Mutating a minibinder against an Acetobacteraceae DUF6624 protein

The target, a DUF6624 domain-containing protein from Acetobacteraceae: MAMFNTDWDNSQWVRGILKTHGWTRIVKAGKKSSRMMWLLIQHADNDPALQVMALRQIEPLMKTGQFDKADYALLTDRVSLATVGTQYYGSQLSCQHNHYAPFSLDAKGSDPKVLDARRASMGLMSEAKYLTYLPPHC

The starting design, a 73-residue minibinder: MIFFLLFDLDELSDIMKEKNISPEEAVDNYLSDLISNGDIDLDDEDYEEARRIGIRMVKYYRQQLEKYKKQKQ

Predicted complex (target, then binder):
């Protein structure tokens, strides 16, 4: 049976799983399960409390190699942009005058040295190098 | 430090309801508790940034909850 308001209903179902099992159990179920759950959290824009809860559970797992650092960085930036209006790792890009450029960075991350150190800590190449792999126009 | 990860938005929502206080007061109480418990140590500049972020997040979450309630009516 199709549920009206499915984004909220999905987020409530995911909340139950995370509160009952935690992200640790999802990781044990395999990388496919973990990535599918990560995608569900990404789409839960109407439930920022769930998104932050998920990130708080993921952070220690990411630090011990039990969750992909790049996926953590992407989700972190998506949630931060939606809730705070800035991002931390520069992973979210906009089309500015036909060129790719990151959405607003926080004040400290506007310094390229700070941004690239943050990206390196997540195993990401520098922002400038990353942009060179993208089409010249968007 | 990633300040937005400090905030348990469900806990903040519960604090606001229980104490009947504003987002600003709830975030101040929340940060004060974290500091007094020794969970974090923020200088004045970082405190003000964390506070601004927390208030923005709580207001955003309230907006999302209100949208859901209207859709169910």
């Amino acid at each position: 049976m199709a549920m009206f308001n499915t984004d909220w209903d999905n987020s409530q179902w995911v909340r139950g799983i995370l509160k009952t099992h935690g992200w640790t159990r999802i990781v044990k179920a395999g990388k496919k399960s973990s990535r599918m759950m990560w995608l569900l959290i990404q789409h839960a824009d109407n439930d920022p409390a769930l998104q932050v809860m998920a990130l708080r559970q993921i952070e220690p797992l990411m630090k011990t190699g039990q969750f992909d650092k790049a996926d953590y960085a992407l989700l972190t930036d998506r949630v931060s942009l939606a809730t705070v209006g800035t991002q931390y790792y520069g992973s979210q890009l906009s089309c500015q005058h036909n060129h790719y450029a990151p959405f607003s960075l926080d004040a400290k991350g506007s310094d390229p040295k700070v941004l690239d150190a943050r990206r390196a800590s997540m195993g990401l190449m520098s922002e400038a190098k990353y942009l060179t792999y993208l089409p010249p126009h968007c | 430090m990633i300040f937005f990860l400090l905030f348990d938005l469900d806990e903040l929502s519960d604090i606001m309801k229980e104490k009947n206080i504003s987002p600003e007061e709830a975030v101040d109480n929340y940060l004060s508790d974290l500091i007094s418990n020794g969970d974090i140590d923020l200088d004045d500049e970082d405190y003000e940034e964390a506070r601004r972020i927390g208030i923005r997040m709580v207001k955003y979450y309230r907006q999302q909850l209100e949208k859901y309630k209207k859709q169910k009516q």

The site was largely helical. On the target, V52, L55, T76, V79 and S80 formed a mostly nonpolar patch, with R56, Y88 and Y89 around it, and the binder laid its N-terminal loop across these. The binder's third helix ran from target V84 and T83 past P48 to W8, while its first helix reached target A49 and R15. All structures and binding changes described here were computed, and none was measured. Each candidate was compared with the parent sequence, the best design up to that point. Mutations always refer to the binder.

1. L6F altered a position in the N-terminal loop whose backbone was hydrogen-bonded to target R56. The variant was predicted to bind less tightly than the parent sequence and was dropped. The pose shifted, and F6 made no steady contact. A backbone bond needs no particular side chain, so the effect was probably indirect, through the way the leucine helped position the loop.

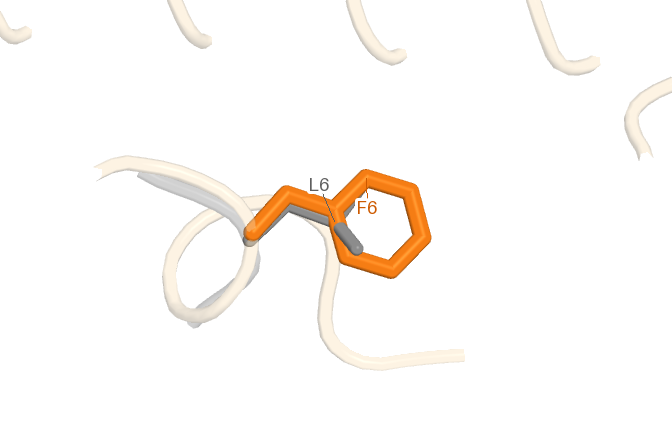
Close-up of L6F, with the old side chain gray and the new one orange; target residues, blue in these close-ups, are too distant to appear here. Here and below, any dashes link polar atoms that lie close in one sampled model; the text follows the consensus of the predictions, so the two can differ.

2. L5D put a charge on the neighboring loop residue, which had packed against target L55 and made its own backbone bond to target R56. There was reason to expect about the same binding, and the parent sequence stayed. The binder adopted a different pose, however, with D5 forming a salt bridge to target R25 and touching A29. The tie therefore said little about how aspartate suited the original site.

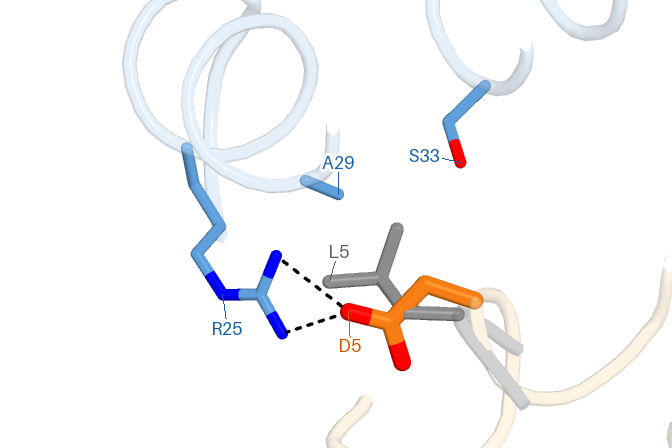
L5D with target R25, A29 and S33.

3. D10W + I53W + Q71Y introduced three aromatic rings. Binder D10, in the first helix, had paired with target R15; in the third helix, I53 had rested on target V84 and Q71 had grazed target N5. In silico, affinity fell, and the candidate was set aside. In a different pose, W10 lay on target K32 and M36, W53 on target W13, and Y71 by target Y100 and Y130. The added bulk and the lost salt bridge may both have disfavored the original arrangement.

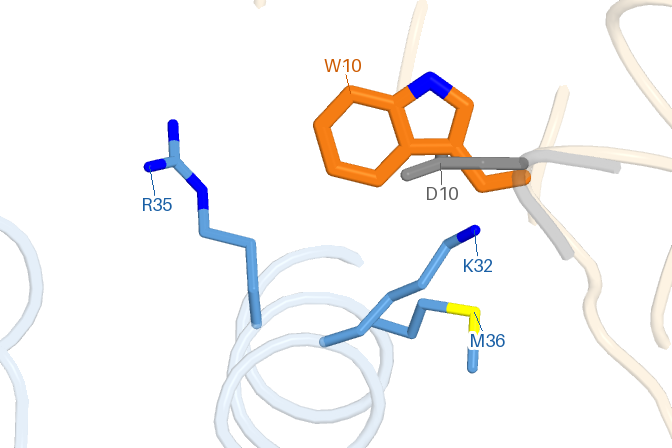
D10W with target K32, R35 and M36.

4. F4L shortened the loop residue that had covered target V52, L55, T76, V79 and S80. Binding rose sharply, per the model, and this candidate became the parent sequence. L4 touched only V79 and S80 of that patch, but the third helix gained contacts: binder M57 met target T83, Y60 hydrogen-bonded to the backbone of target D45, and K67 reached target F4. Leucine probably kept the nonpolar character the patch needed while letting the whole binder seat better than the rigid ring had.

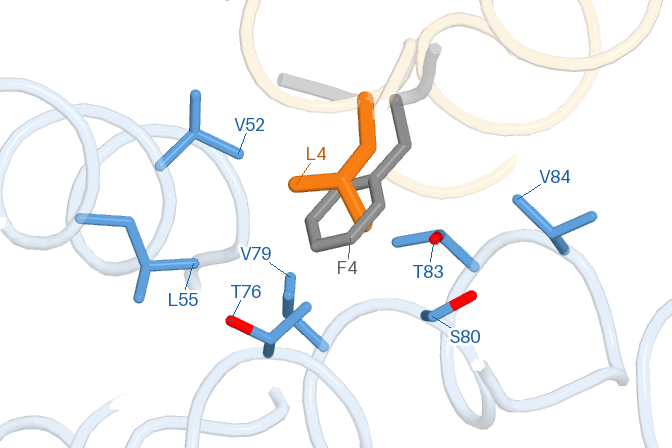
F4L with target V52, L55, T76, V79, S80, T83 and V84.

5. Y60A removed a third-helix ring that had packed on target P48, A82 and T83 and bonded to the D45 backbone. The modelled complex was much weaker, so the parent sequence kept its tyrosine. A60 reached only target T83, and new contacts elsewhere, such as binder M57 on target V52, did not compensate. With the surrounding residues as they were, the ring apparently filled space that alanine left open.

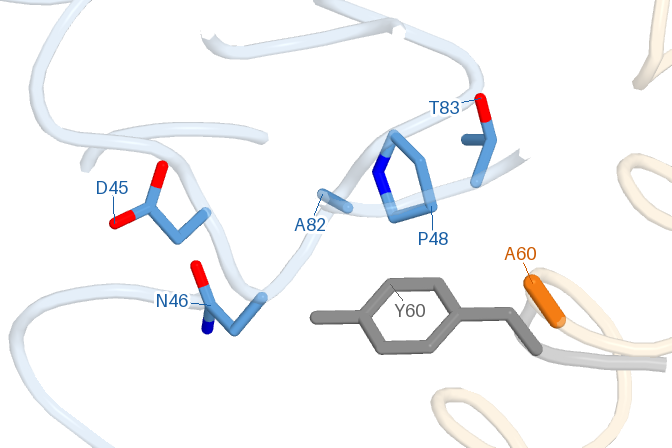
Y60A with target D45, N46, P48, A82 and T83.

6. I2T + L4H + F7Y made the loop more polar. Binder I2 had lain on target T76, Y88 and Y89, L4 on target V79 and S80, and F7 had barely reached target V52 and R56. Binding was expected to weaken, and none of the three was kept. H4 hydrogen-bonded to target S80 and Y7 made a backbone bond to target R56, but T2 lost target Y89 and H4 lost target V79. The new bonds may not have repaid the nonpolar packing given up.

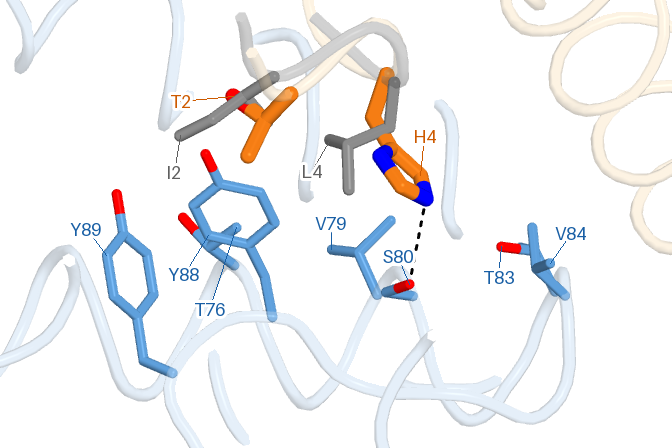
L4H and I2T with target T76, V79, S80, T83, V84, Y88 and Y89.

7. D8K + R56L + Y60Q + L65V touched the loop and the third helix. Binder D8 had been marginally in contact with target R56, binder R56 had packed on target V84 and bonded to its backbone, Y60 had spanned target D45, P48, A82 and T83, and L65 had rested on target W8. Computed affinity went down, and the parent sequence stood. K8 brought a positive charge close to target R56, L56 could not hydrogen-bond to target V84, and Q60 held only target T83, though V65 stayed on target W8. Any of the first three could have outweighed the salt bridges gained to target K19 and K108.

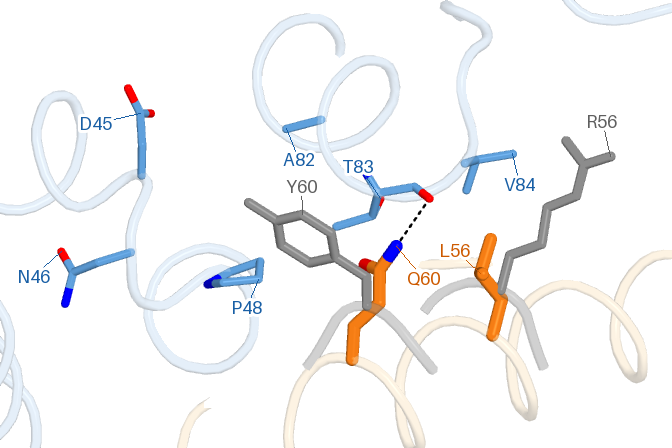
Y60Q and R56L with target D45, N46, P48, A82, T83 and V84.

8. L5S + R56K + K72A replaced the loop leucine lying on target L55 and R56, the arginine bonded to target V84, and a C-terminal lysine with no steady partner. Binding held steady, per the model, and the candidate was not adopted. S5 kept the backbone bond to target R56 and added a hydrogen bond to target E59. K56 still packed on target V84 without bonding to it, and A72 just brushed target N5. Position 5 seemed to matter more for its backbone than for a nonpolar side chain.

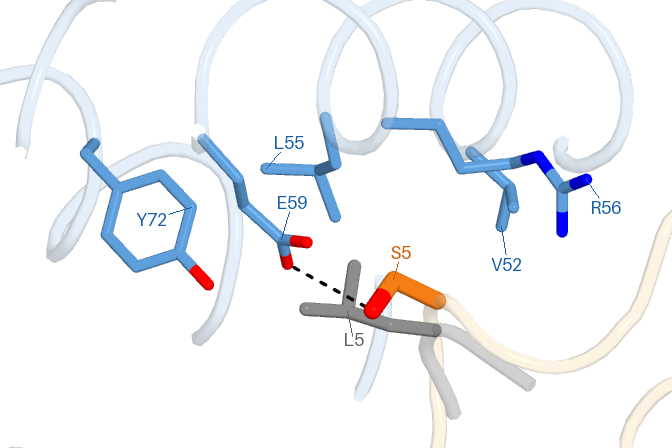
L5S with target V52, L55, R56, E59 and Y72.

9. F7I changed a loop residue that had only skimmed target V52 and R56. The variant was predicted to bind far less tightly and was discarded. It could not be placed on the target with confidence, and so marginal a contact did not explain the loss. The phenylalanine may have supported the binder's own loop or core.

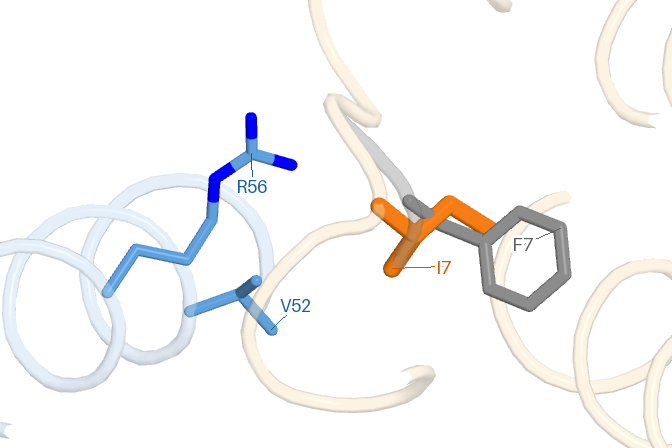
F7I laid onto the parent sequence's pose, with target V52 and R56.

10. I2H + D8T + Q71V altered the isoleucine on target T76, Y88 and Y89, the aspartate near target R56, and a third-helix glutamine lying on target F4 and N5. There was reason to expect much weaker binding, and the parent sequence was retained. No reliable pose emerged, leaving no contacts from which to tell which mutation was responsible.

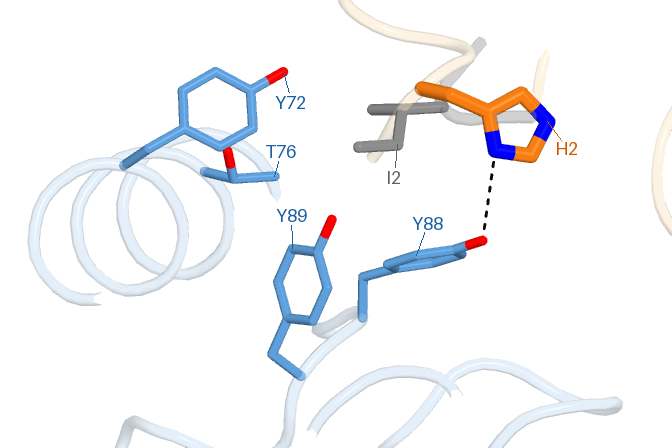
I2H with target Y72, T76, Y88 and Y89.

11. I2M + F7I + D8S were all in the loop, where I2 had packed by target Y88 and Y89, and F7 and D8 had sat loosely beside target R56. In silico, affinity dropped steeply, and the set was rejected. The binder moved to another pose, with M2 on target H21 and neither I7 nor S8 in steady contact. F7I had been as damaging alone, so the other two need not have contributed.

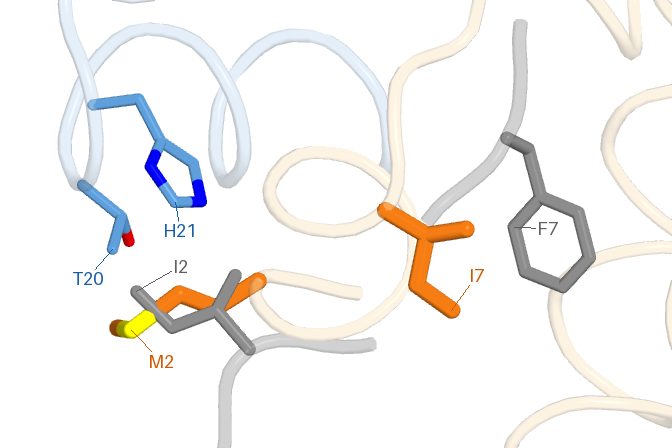
I2M and F7I with target T20 and H21.

12. L5I + L6A + L65M changed both loop residues that made backbone bonds to target R56, along with the helix leucine on target W8. Binding fell a long way, per the model, and nothing was carried forward. The pose was too uncertain to read. A β-branched residue at 5 beside a trimmed one at 6 might have reshaped the loop, but the three effects could not be separated.

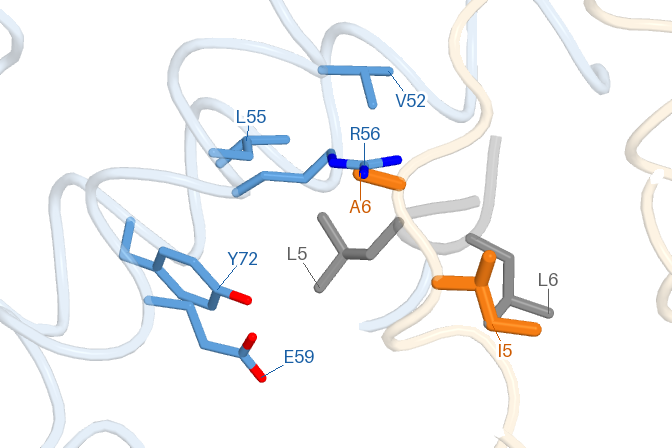
L5I and L6A laid onto the parent sequence's pose, with target V52, L55, R56, E59 and Y72.

13. K67Y placed a ring late in the third helix, where the lysine had touched target F4. The modelled complex was about as tight as before, and the lysine stayed. Y67 packed on target M1 and F4, and binder L4 picked up target Y88. Extra contact with the target's very N-terminus, which may well be mobile, seemed to be worth little.

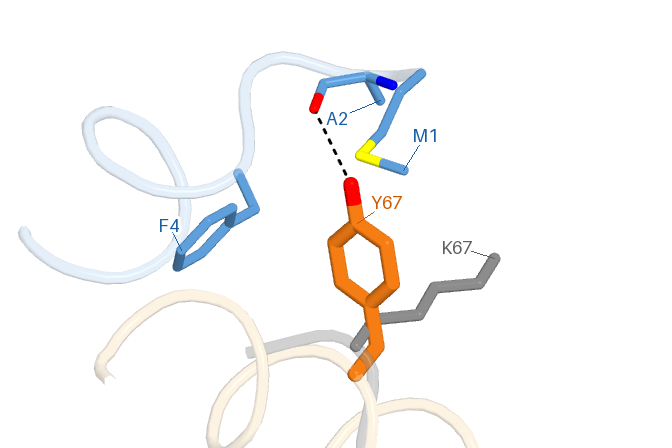
K67Y with target M1, A2 and F4.

14. Y61A stripped a third-helix ring that had hydrogen-bonded to target R15 and packed on target P48 and A49. Binding was expected to be neither stronger nor weaker, so the parent sequence was unchanged. A61 hardly reached target P48, and the binder's Y60 bond to target D45 and L65 contact with target W8 were lost. Binder L9 and M57 both settled onto target V52, though, which may have offset the losses.

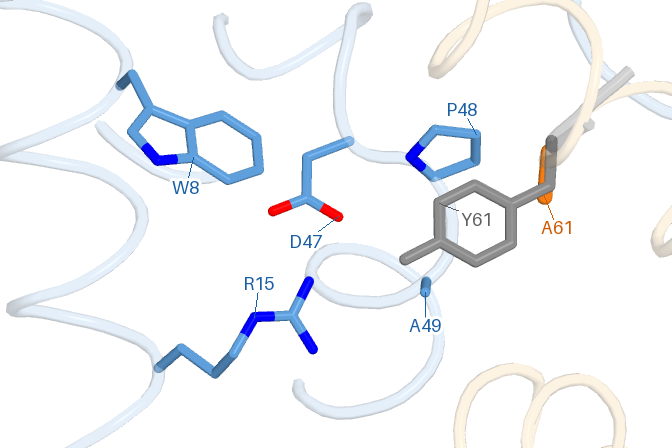
Y61A with target W8, R15, D47, P48 and A49.

15. F7L + L9I + D10E made conservative changes where the loop entered the first helix. Binder F7 had lightly touched target V52 and R56, L9 had packed on target P48 and A49, and D10 had paired with target R15. Computed affinity was far lower, and the candidate went no further. It had no dependable pose. Loss of the ring at 7 was again a suspect, although the other two changes were not tested alone.

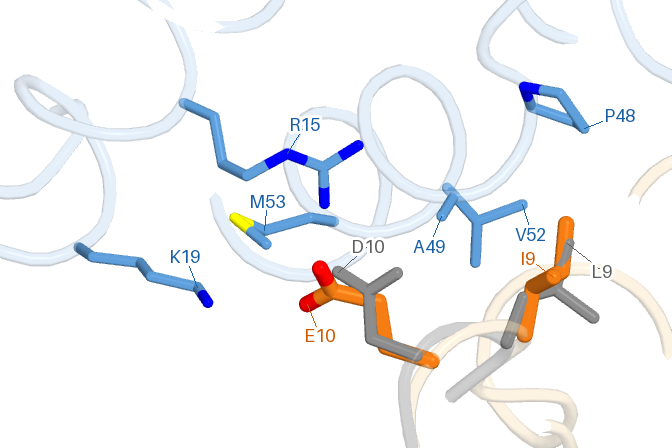
D10E and L9I laid onto the parent sequence's pose, with target R15, K19, P48, A49, V52 and M53.

16. I2Y + L9M + R56Y + L65I varied four contact points: binder I2 on target T76, Y88 and Y89, L9 on target P48 and A49, R56 on target V84, and L65 on target W8. Binding dropped markedly, per the model, and the parent sequence remained. Y2 bonded to target S80 but left Y89, M9 lost target P48, and I65 kept target W8. Y56 packed on target T83 and V84 without the backbone bond. Binder Y60 and Y61 also lost their hydrogen bonds, suggesting that the third helix sat less well.

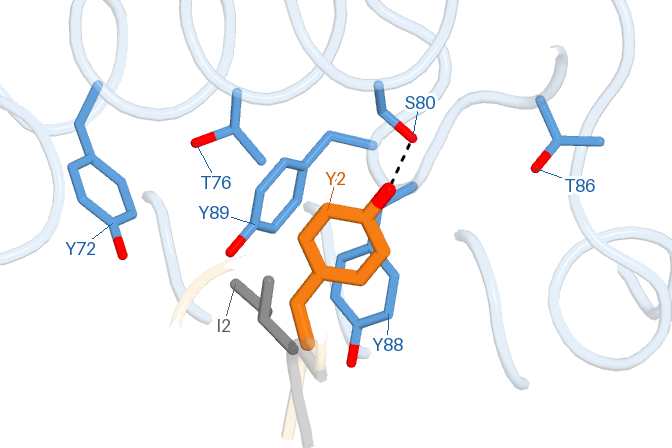
I2Y with target Y72, T76, S80, T86, Y88 and Y89.

17. M57A + Y60A + Y68H shrank three residues along the third helix. Binder M57 had touched target T83, Y60 had covered target D45, P48, A82 and T83, and Y68 had lain on target F4 and W8. The variant was predicted to bind more tightly and became the parent sequence. A57 barely met target T83, A60 packed on it, H68 both packed on and hydrogen-bonded to target W8, and binder L4 gained target V52. Since Y60A alone had been very costly, one or both of its partners must have changed the balance. Perhaps the two alanines together let the helix settle differently, or the histidine anchored its far end better.

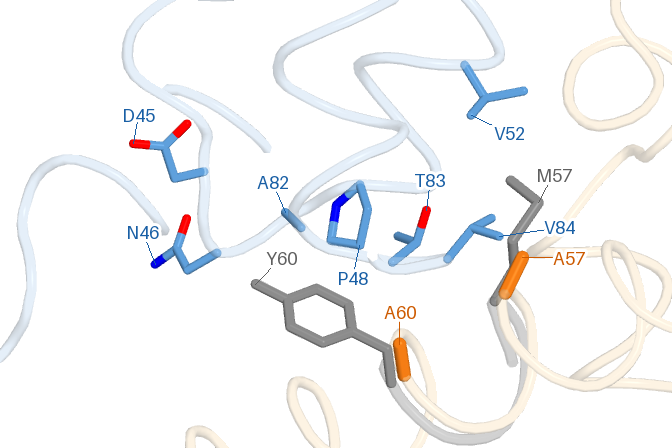
Y60A and M57A with target D45, N46, P48, V52, A82, T83 and V84.

18. D8L + A57W + A60V replaced the loop aspartate near target R56 and enlarged both alanines facing target T83. There was reason to expect far weaker binding, and all three were dropped. No pose could be assigned with confidence. Tryptophan and valine may have crowded the helix face, and valine is a poor helix former, but D8L could also have been at fault.

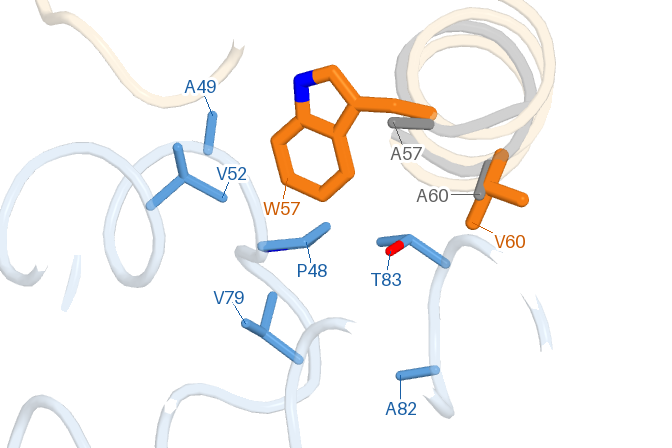
A57W and A60V laid onto the parent sequence's pose, with target P48, A49, V52, V79, A82 and T83.

19. I2N + L5A + R56K + Y61W combined loop and helix changes. Binder I2 had packed on target T76, Y88 and Y89, L5 on target V52 and L55, R56 had gripped target V84, and Y61 had rested on target P48 and A49. In silico, affinity rose, and all four were kept. N2 hydrogen-bonded to target Y72 and T76, A5 preserved the backbone bond to target R56, and K56 preserved the bond to target V84. W61 spread across target W8, R15, D47, P48 and A49, and binder E45 gained a salt bridge to target K108. The broad indole contact and the asparagine's bonds were plausible contributors, but neither was isolated.

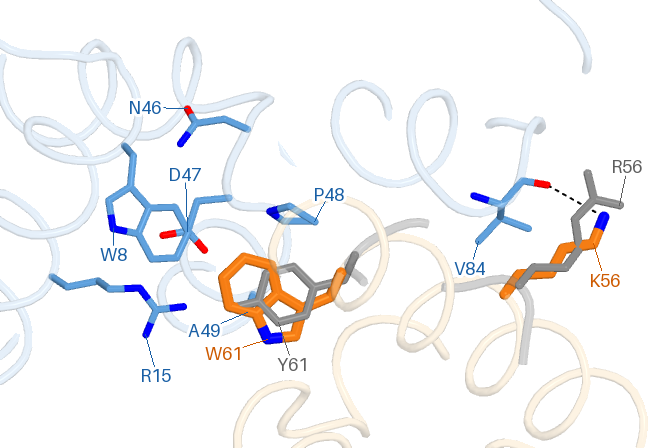
Y61W and R56K with target W8, R15, N46, D47, P48, A49 and V84.

Candidate 19 was the best design overall, carrying I2N + F4L + L5A + R56K + M57A + Y60A + Y61W + Y68H. It had a confidently modelled interface and far better predicted binding than the start.

Its sequence: MNFLALFDLDELSDIMKEKNISPEEAVDNYLSDLISNGDIDLDDEDYEEARRIGIKAVKAWRQQLEKHKKQKQ

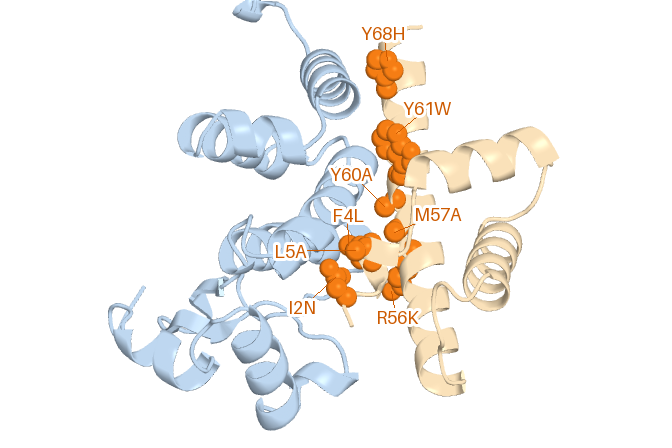
The final complex, with the target pale blue, the binder pale orange and the side chains that differ from the start as orange spheres.

The predictions favored a binder that held this target with both its N-terminal loop and its third helix. In the loop, they preferred leucine to phenylalanine at 4, over target V52, V79 and S80, the only gain traced to a single mutation. Positions 5 and 6 offered backbone bonds to target R56, with a small side chain acceptable at 5 and leucine best left at 6. Asparagine at 2 suited target Y72 and T76. In the first helix, the best design kept L9 on target A49 and V52, and D10 paired with target R15.

Along the third helix, the favored arrangement had I53 and a long hydrogen-bond donor at 56 on target V84, alanines at 57 and 60 facing target T83, tryptophan at 61 over target P48, and L65 and H68 on target W8. Several of these arrived in groups and should be treated that way. The predictions argued against replacing binder F7 despite its slight contact, removing the ring at 60 on its own, or putting a ring at 6. More tentatively, they disfavored a positive charge beside target R56 and renewed bulk at 57 and 60 once both had been trimmed.